The target is the VapC45 PIN like domain-containing protein from Hyphomicrobiales, with the sequence: MKLLVDHNLSPAIARALQPLYPDHTFQALKDRFPPDTSDVDWMTELDRESGWAVLTKDLRIQSRPHERLALDRSKIVFFFLEGAWRKYSVPEAAARLIRLVPLMAKTVDIADRGRFALPINAGSKLRPHRD

The starting binder is a nanobody, numbered sequentially along its chain: QVQLVESGGGLVRTGGSLRLSCAASGSTSDIYMYKWYRQAPGLQREWIATIFRSGKPYYASSVEGRFTGSRENEETVYLYLNNLEPEDTAVYYCEVWDYGSRRSYWGQGTQVTVSS

Folding the sequences together gives this model.
């Protein structure tokens, strides 16, 4: 799995996961792309390569018509951190994400696209992300 | 279908400058970025620049500070080559990813030759 951590999440999340999962790739968006790269541009770049997923809590990706069109046409899996995720500190979010990497990786291997709400507990099922 | 034509190559002395252009034609509405590559004789093709739909350029470290990319419109991008050296001698290629067809398109290339 290749996971891009959106700029609205700490880059420390990507850097903490990488040593624990050497067979996966974890990158922070701001470490890979220039500042001010539009959502359309970095999504289009990722969509050239298979196996990318995006971890985000920012629903702004869906608010602009051209960003929504790019999102809908992309072959990228999106994992959204909703609800209780917003209350966690960076260390607590990272600790929970460590346990969820296998679920995310399986999802990326099976699905070529989709938008999913990431569960808090590793034993829970993925659910479709709602607007 | 997208067609690309690179132009602006030529012979230049060390320290000289050139402007390369990449012109796209056909169904260009789904082109979000242009990429520049070069290939020297006997070497593999090297990525050197990306110009995003916004016009924002992104460079390989080997050319950063000497080369400048810009986007004139949706169909045309430029690459300004400054302070050219003999090791910059290569065929320069433009590539686009057409999001509509989910295919890459390449130009035929333009030769840049830098003499001492």
């Amino acid at each position: 799995m290749k996971l891009l951590v959106d700029h609205n999440l700490s880059p420390a999340i990507a850097r903490a996961l990488q040593p624990l999962y050497p067979d996966h790739t974890f990158q922070a968006l701001k470490d890979r792309f220039p500042p001010d790269t539009s959502d359309v541009d970095w999504m289009t770049e990722l969509d050239r390569e298979s196996g990318w997923a995006v971890l985000t809590k920012d629903l702004r990706i869906q608010s602009r018509p051209h960003e929504r069109l790019a999102l809908d046409r992309s072959k990228i899996v999106f994992f959204f951190l909703e609800g209780a995720w917003r209350k966690y500190s960076v260390p607590e979010a990272a600790a929970r994400l460590i346990r969820l990497v296998p679920l995310m990786a399986k999802t990326v291997d099976i699905a070529d696209r989709g938008r999913f709400a990431l569960p808090i507990n590793a034993g829970s099922k993925l659910r479709p992300h709602r607007d | 279908q997208v067609q690309l034509v690179e132009s602006g190559g030529g012979l230049v002395r060390t320290g000289g400058s050139l402007r390369l252009s990449c012109a796209a034609s056909g169904s260009t509405s789904d082109i979000y970025m242009y990429k520049w590559y070069r290939q020297a004789p006997g070497l593999q093709r090297e990525w050197i620049a990306t110009i995003f739909r916004s016009g924002k350029p992104y460079y390989a470290s080997s050319v950063e500070g000497r080369f400048t990319g810009s986007r004139e419109n949706e169909e045309t991008v430029y690459l300004y080559l400054n302070n050219l050296e003999p090791e910059d001698t290569a065929v320069y290629y433009c590539e686009v990813w057409d999001y509509g067809s989910r295919r890459s398109y390449w130009g035929q290339g333009t030769q840049v030759t830098v003499s001492s």

All structures and binding effects described here are inferred by computation rather than observed.

## Mutant 1: Y99E

Against the target, the Y99E form is predicted to perform worse than the parent sequence, here the starting nanobody. In the binder's CDR3, Y99 rests against target D47 and R73 and hydrogen bonds to D47 and the backbone of R73 and S74. The mutant cannot be placed reliably, but glutamate probably forfeits the ring's packing and brings a negative charge close to D47.

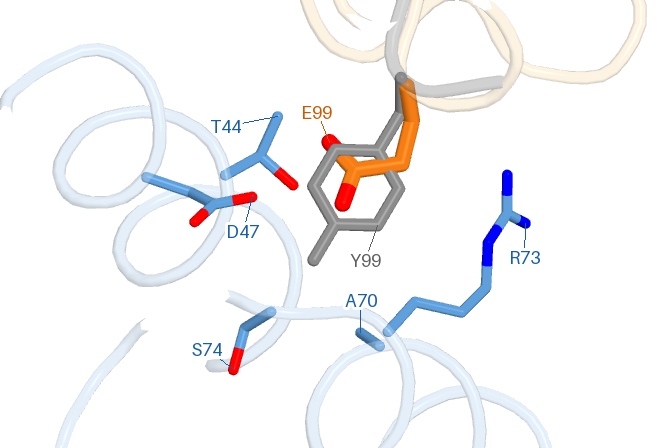
Y99E overlaid on the parent's pose, with the old side chain in gray, the new one in orange and target residues, including D47, R73 and S74, in blue. Throughout, dashed lines are the polar contacts of just the one model drawn; the discussion ignores those that don't recur across predictions.

## Mutant 2: R102K

With R102K swapped into CDR3, the nanobody ends up a weaker predicted binder. Binder R102 forms a salt bridge with target D47 and a hydrogen bond to the R73 backbone, while lying against the like-charged K75. The contacts of lysine are uncertain. It keeps the charge, so the loss suggests that arginine's broad guanidinium group is better at engaging neighbouring partners together.

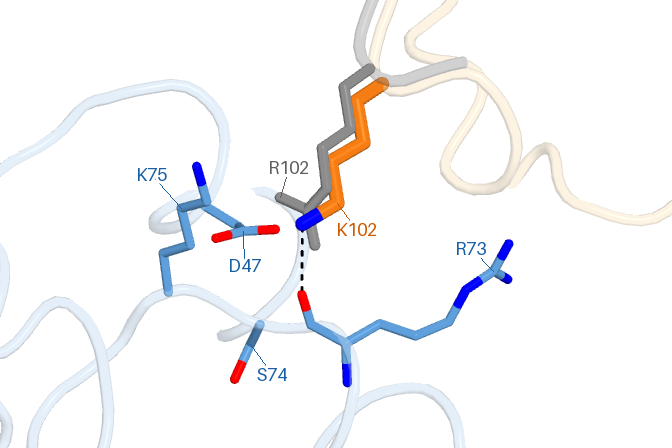
R102K beside target D47, R73, S74 and K75.

## Mutant 3: F52H+Y58K

When F52H+Y58K is introduced into CDR2 of the parent sequence, predicted binding declines. Binder F52 lies against target D41, while binder Y58 covers target P34 and hydrogen bonds to the R32 backbone. No dependable complex emerges for the mutant. Both replacements reduce hydrophobic ring surface, and either could be responsible.

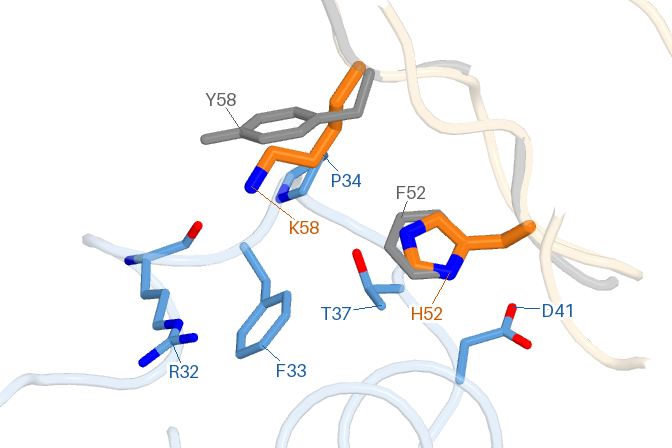
F52H+Y58K overlaid on the parent's pose, near target R32, P34 and D41.

## Mutant 4: Y32S

Introduced into the parent sequence, Y32S produces a loss in computed binding. In CDR1, binder Y32 sits against V40 and T44 on a target helix. Although the mutant's geometry is unresolved, a small polar serine plausibly gives up this packing with nothing in this background to compensate.

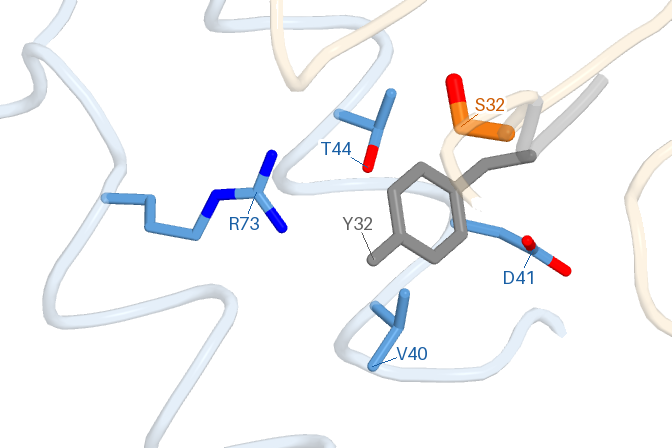
Y32S overlaid on the parent's pose, near target V40 and T44.

## Mutant 5: Y58L

The Y58L form, altered in CDR2, is expected to perform worse than the parent sequence. Leucine cannot reproduce the tyrosine side chain's hydrogen bonding, and it offers target P34 no flat ring. With no reliable model of the complex, the tentative reading is that the site around target R32 and P34 prefers a longer, partly planar side chain with a polar end.

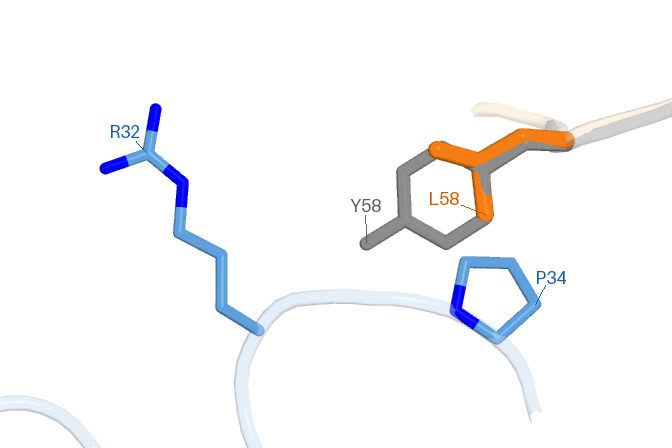
Y58L overlaid on the parent's pose, near target R32 and P34.

## Mutant 6: W97D

Swapping W97D into CDR3 leaves a weaker predicted binder. The indole of binder W97 lies against target R48. Aspartate might in principle pair with that arginine, but its placement is uncertain, and the result suggests that a broad aromatic face is worth more here than another charge.

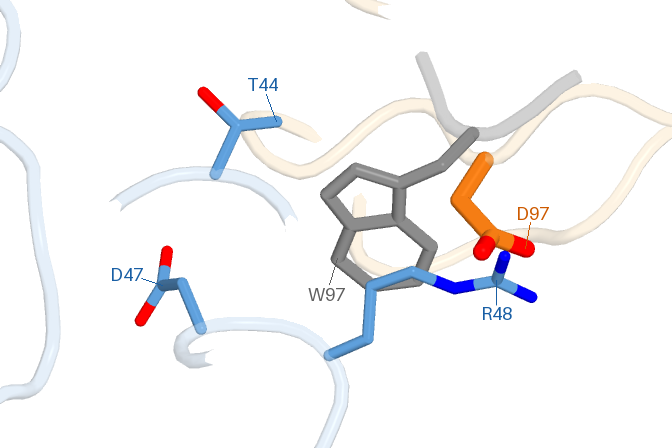
W97D overlaid on the parent's pose, near target T44, D47 and R48.

## Mutant 7: E95D+Y99W

When E95D+Y99W is introduced into CDR3, predicted binding holds roughly steady, and the parent sequence is retained. In the parent, binder E95 forms a salt bridge with target R48, and binder Y99 engages target D47, R73 and S74. The new contacts cannot be assigned. The replacements conserve an acid and an aromatic ring, so both may be tolerated, or their effects may cancel.

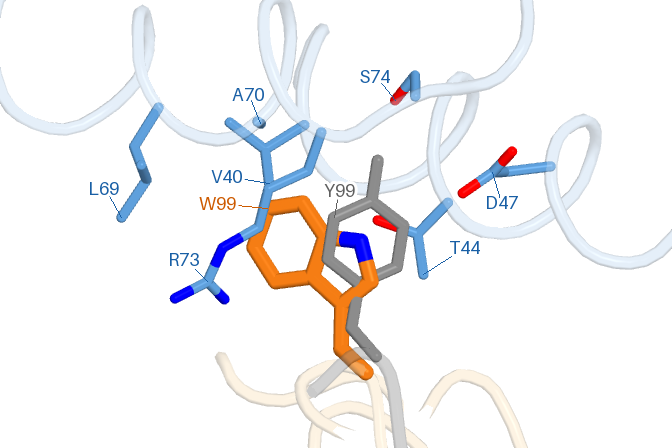
Y99W among target residues including T44, D47, A70 and R73.

## Mutant 8: F52Y+Y58R

Introduced into CDR2, F52Y+Y58R produces a predicted gain in binding, and this mutant becomes the parent sequence. Binder Y52 keeps the packing against target D41 and also reaches E45, to which it hydrogen bonds. Binder R58 stays against target P34, though without the tyrosine's bond to the R32 backbone.

Elsewhere, binder Y37 gains a hydrogen bond to target R48 and binder W97 meets target D47, while the binder loses the D30 salt bridge to target R73 and the Y99 hydrogen bond to target D47. The added hydroxyl at position 52 is a plausible source of the gain, but neither replacement is tested alone.

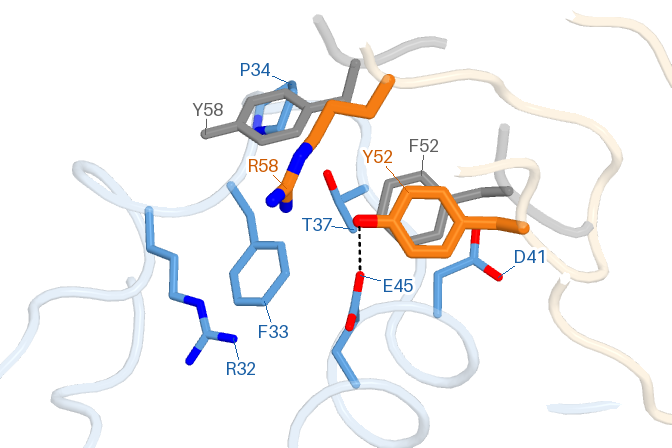
F52Y+Y58R beside target R32, P34, D41 and E45.

## Mutant 9: I31W+Y99L

Against the target, the I31W+Y99L form is predicted to perform far worse than the parent sequence. Binder I31, in CDR1, has no persistent target contact, and binder Y99 now rests on target A70. The mutant yields no trustworthy structure. A bulky tryptophan may disturb CDR1, or leucine may fit poorly in CDR3, and the pair cannot separate these possibilities.

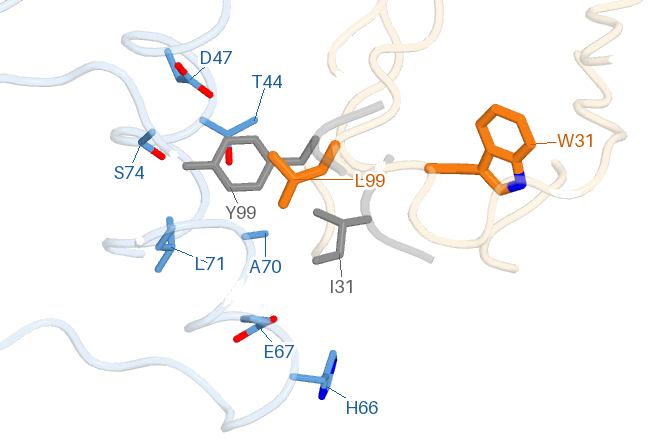
I31W+Y99L overlaid on the parent's pose, near target T44, H66, E67 and A70.

## Mutant 10: Y34W+R53D

With Y34W+R53D swapped in, the nanobody ends up a stronger predicted binder, and both replacements are carried forward. Binder position 34, in CDR1, makes no lasting target contact before or after. Neither does R53 in CDR2, whereas D53 forms a salt bridge with target R64 and a hydrogen bond to H66, despite the nearby negative charge of E67.

Binder Y32 also gains hydrogen bonds to target H66, and binder D30 recovers its bridge to target R73, although the Y52 bond to target E45 and the W97 contact with target D47 lapse. The charge reversal appears to suit this patch, but an indirect contribution from W34 cannot be excluded.

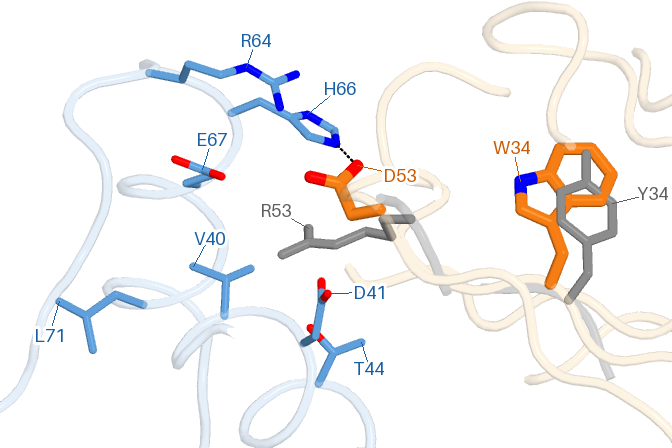
Y34W+R53D with target residues including R64, H66 and E67.

## Mutant 11: M33L+R102P

When M33L+R102P is introduced into the parent sequence, computed binding declines sharply. Binder M33, in CDR1, spans target T44, E45 and R48, and binder R102 still engages target D47 and the R73 backbone. The mutant's binding mode is undetermined. Proline removes the charge and may distort CDR3, while branched leucine may fit the helix less well than flexible methionine; their shares of the loss are unknown.

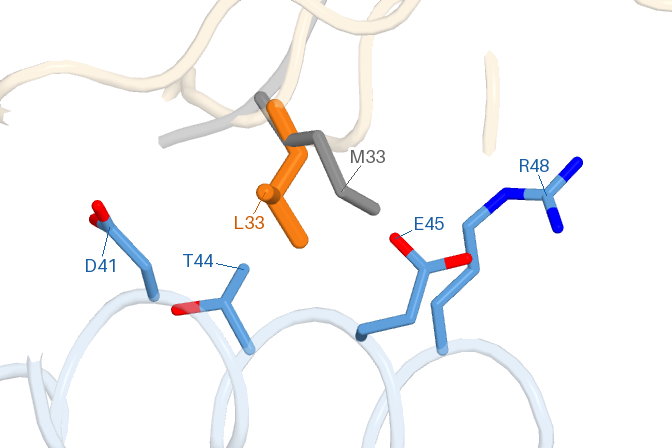
M33L overlaid on the parent's pose, near target D41, T44, E45 and R48.

## Mutant 12: Y32A

Introduced into CDR1, Y32A produces a gain in predicted binding and joins the parent sequence. Binder Y32 lies against target H66 and A70 and hydrogen bonds to H66, whereas alanine only grazes target T44. The Y52 bond to target E45 and the W97 contact with target D47 return, while binder D30, S54 and Y99 lose contacts with target R73, D41 and T44, respectively.

These contacts do not readily explain the gain. A small residue may let neighbouring loops settle, in which case the earlier loss with serine could reflect its polarity or the different background.

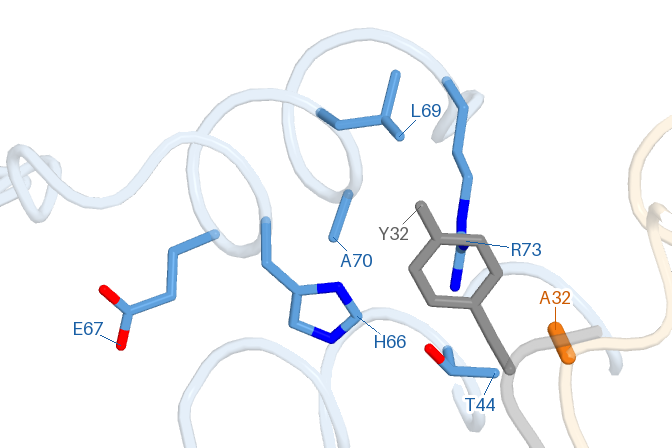
Y32A beside target T44, H66 and A70.

## Mutant 13: K35Y

The K35Y form is modelled as performing far worse than the parent sequence. In CDR1, binder K35 forms a salt bridge with target E45 and lies alongside R48. Tyrosine cannot be positioned with confidence, but it necessarily removes the charge pair and may also crowd the target helix.

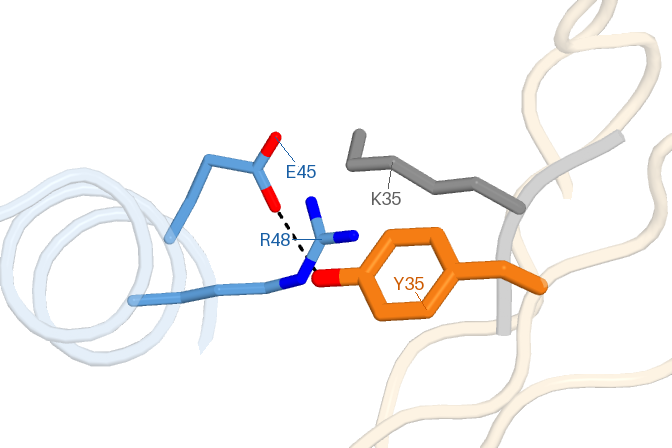
K35Y beside target E45 and R48.

## Mutant 14: S104D

Swapping S104D into CDR3 gives a much weaker predicted binder. Binder S104 only brushes target R48, and the mutant has no reliable pose, so the contacts do not account for so large a loss. One possibility is that aspartate disturbs the existing pairing of binder E95 with that arginine.

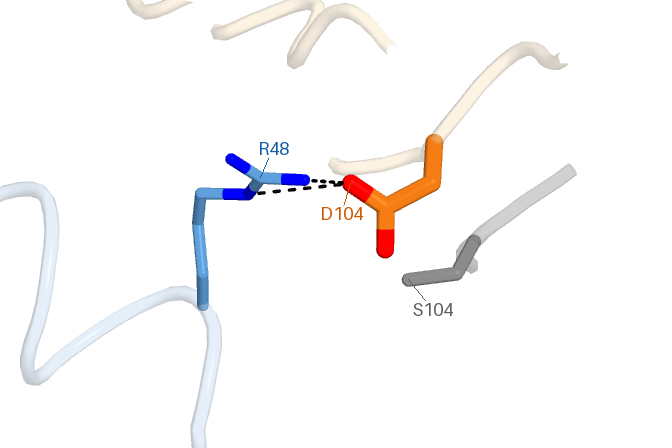
S104D beside target R48.

## Mutant 15: Y99I

When Y99I is introduced into CDR3, predicted binding improves, and the replacement is kept. In this parent, binder Y99 leans on target R73; isoleucine instead nestles against H66, L69 and A70, a largely nonpolar helical patch that seems to suit a compact aliphatic group.

The backbones of binder S29 and D53 gain hydrogen bonds to target H66 and D41, respectively, and binder D30 meets target L69, while binder R102 loses its bond to the target R73 backbone. The earlier loss with I31W+Y99L may therefore stem from the tryptophan, leucine's different shape or the background.

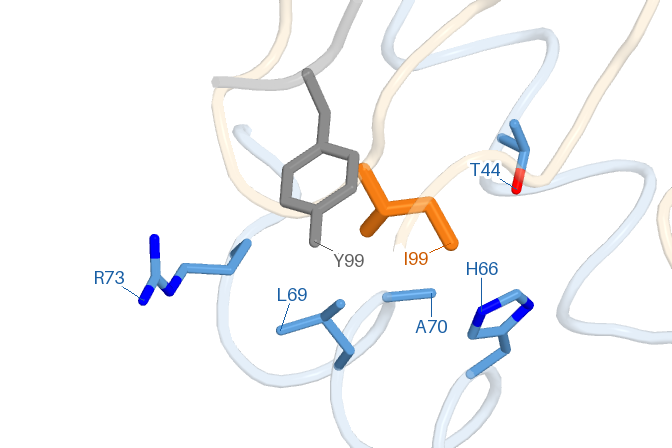
Y99I beside target H66, L69, A70 and R73.

## Mutant 16: G100I

Introduced into CDR3 of the parent sequence, G100I produces a large loss in computed binding. Isoleucine keeps glycine's backbone hydrogen bond to target R73 and adds packing against L69, and binder K56 meets target D36. However, binder D30 leaves L69, and the backbones of binder D53 and S54 lose their bonds to target D41. The added bulk, or the loss of glycine's flexibility, may shift the other loops out of place.

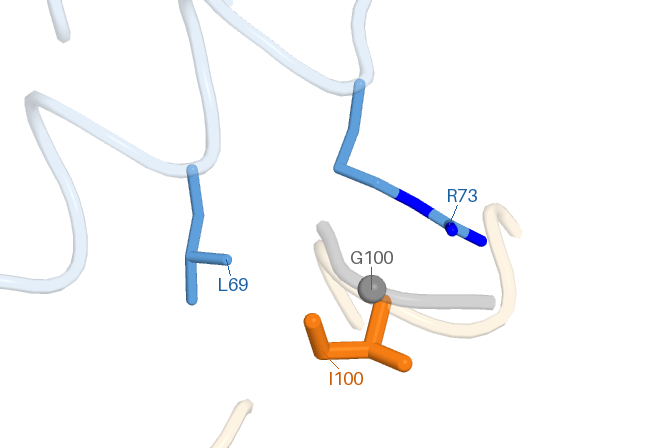
G100I beside target L69 and R73.

## Mutant 17: I99F

Against the target, the I99F form is predicted to perform worse than the parent sequence. Phenylalanine leaves target H66, L69 and A70 for R73, much as tyrosine does at this CDR3 position. Binder R102 regains its bond to the R73 backbone, but the contacts that binder S29, D30 and D53 gain with isoleucine disappear. This reversal suggests that isoleucine's advantage lies in its shape rather than in hydrophobicity alone.

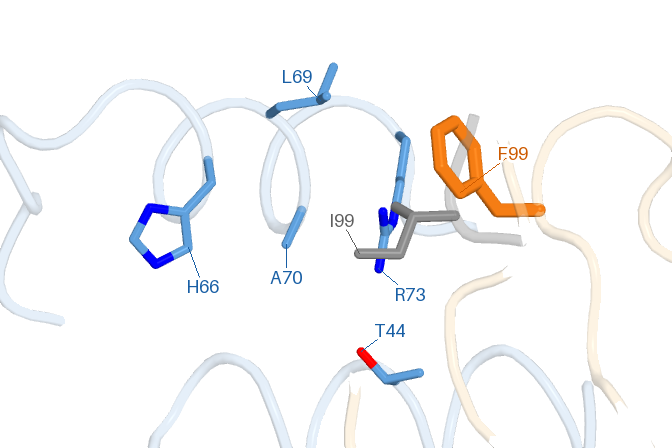
I99F beside target H66, L69, A70 and R73.

## The final design and the target's preferences

The best design overall is mutant 15, which carries Y32A+Y34W+F52Y+R53D+Y58R+Y99I. It has a confidently modelled interface and is predicted to bind far better than the starting nanobody.

Its sequence is: QVQLVESGGGLVRTGGSLRLSCAASGSTSDIAMWKWYRQAPGLQREWIATIYDSGKPRYASSVEGRFTGSRENEETVYLYLNNLEPEDTAVYYCEVWDIGSRRSYWGQGTQVTVSS

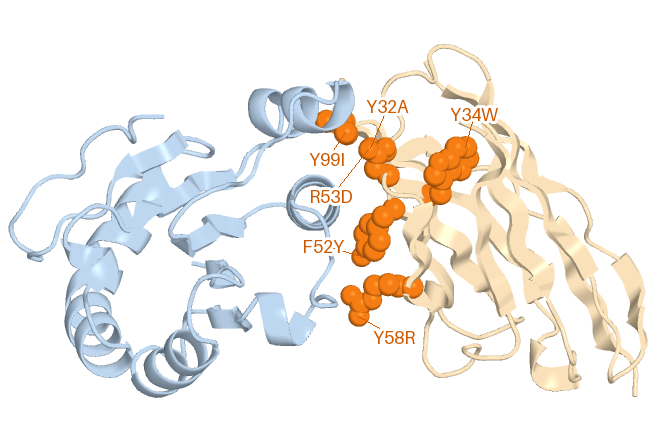
The final complex, with the target in pale blue, the binder in pale orange and the side chains that differ from the start as orange spheres.

The predictions favor a binder that meets the target's helical face from V40 to R48 with complementary charges and broad packing surfaces. Binder K35, E95 and R102 pair with target E45, R48 and D47, respectively. Binder M33 and W97 cover the same face, and the tyrosines at binder positions 52 and 37 hydrogen bond to target E45 and R48.

Around this core, the favored CDR2 has an aspartate at 53, which in the final model contacts target V40, D41 and H66, and an arginine at 58, which rests on target P34 and now bonds to the R32 backbone. Both preferences come from paired replacements. Toward target H66 to R73, the predictions favor a compact, branched isoleucine at binder position 99 followed by glycine, with alanine preferred to tyrosine at 32 in the later background.

They disfavor disrupting the salt bridges, even by exchanging binder R102 for lysine, as well as placing acids at binder positions 97, 99 or 104, leucine at 58, or a bulky residue at 100. A nearby target arginine does not by itself justify an acid, and a new local contact can come at the expense of contacts in the other loops.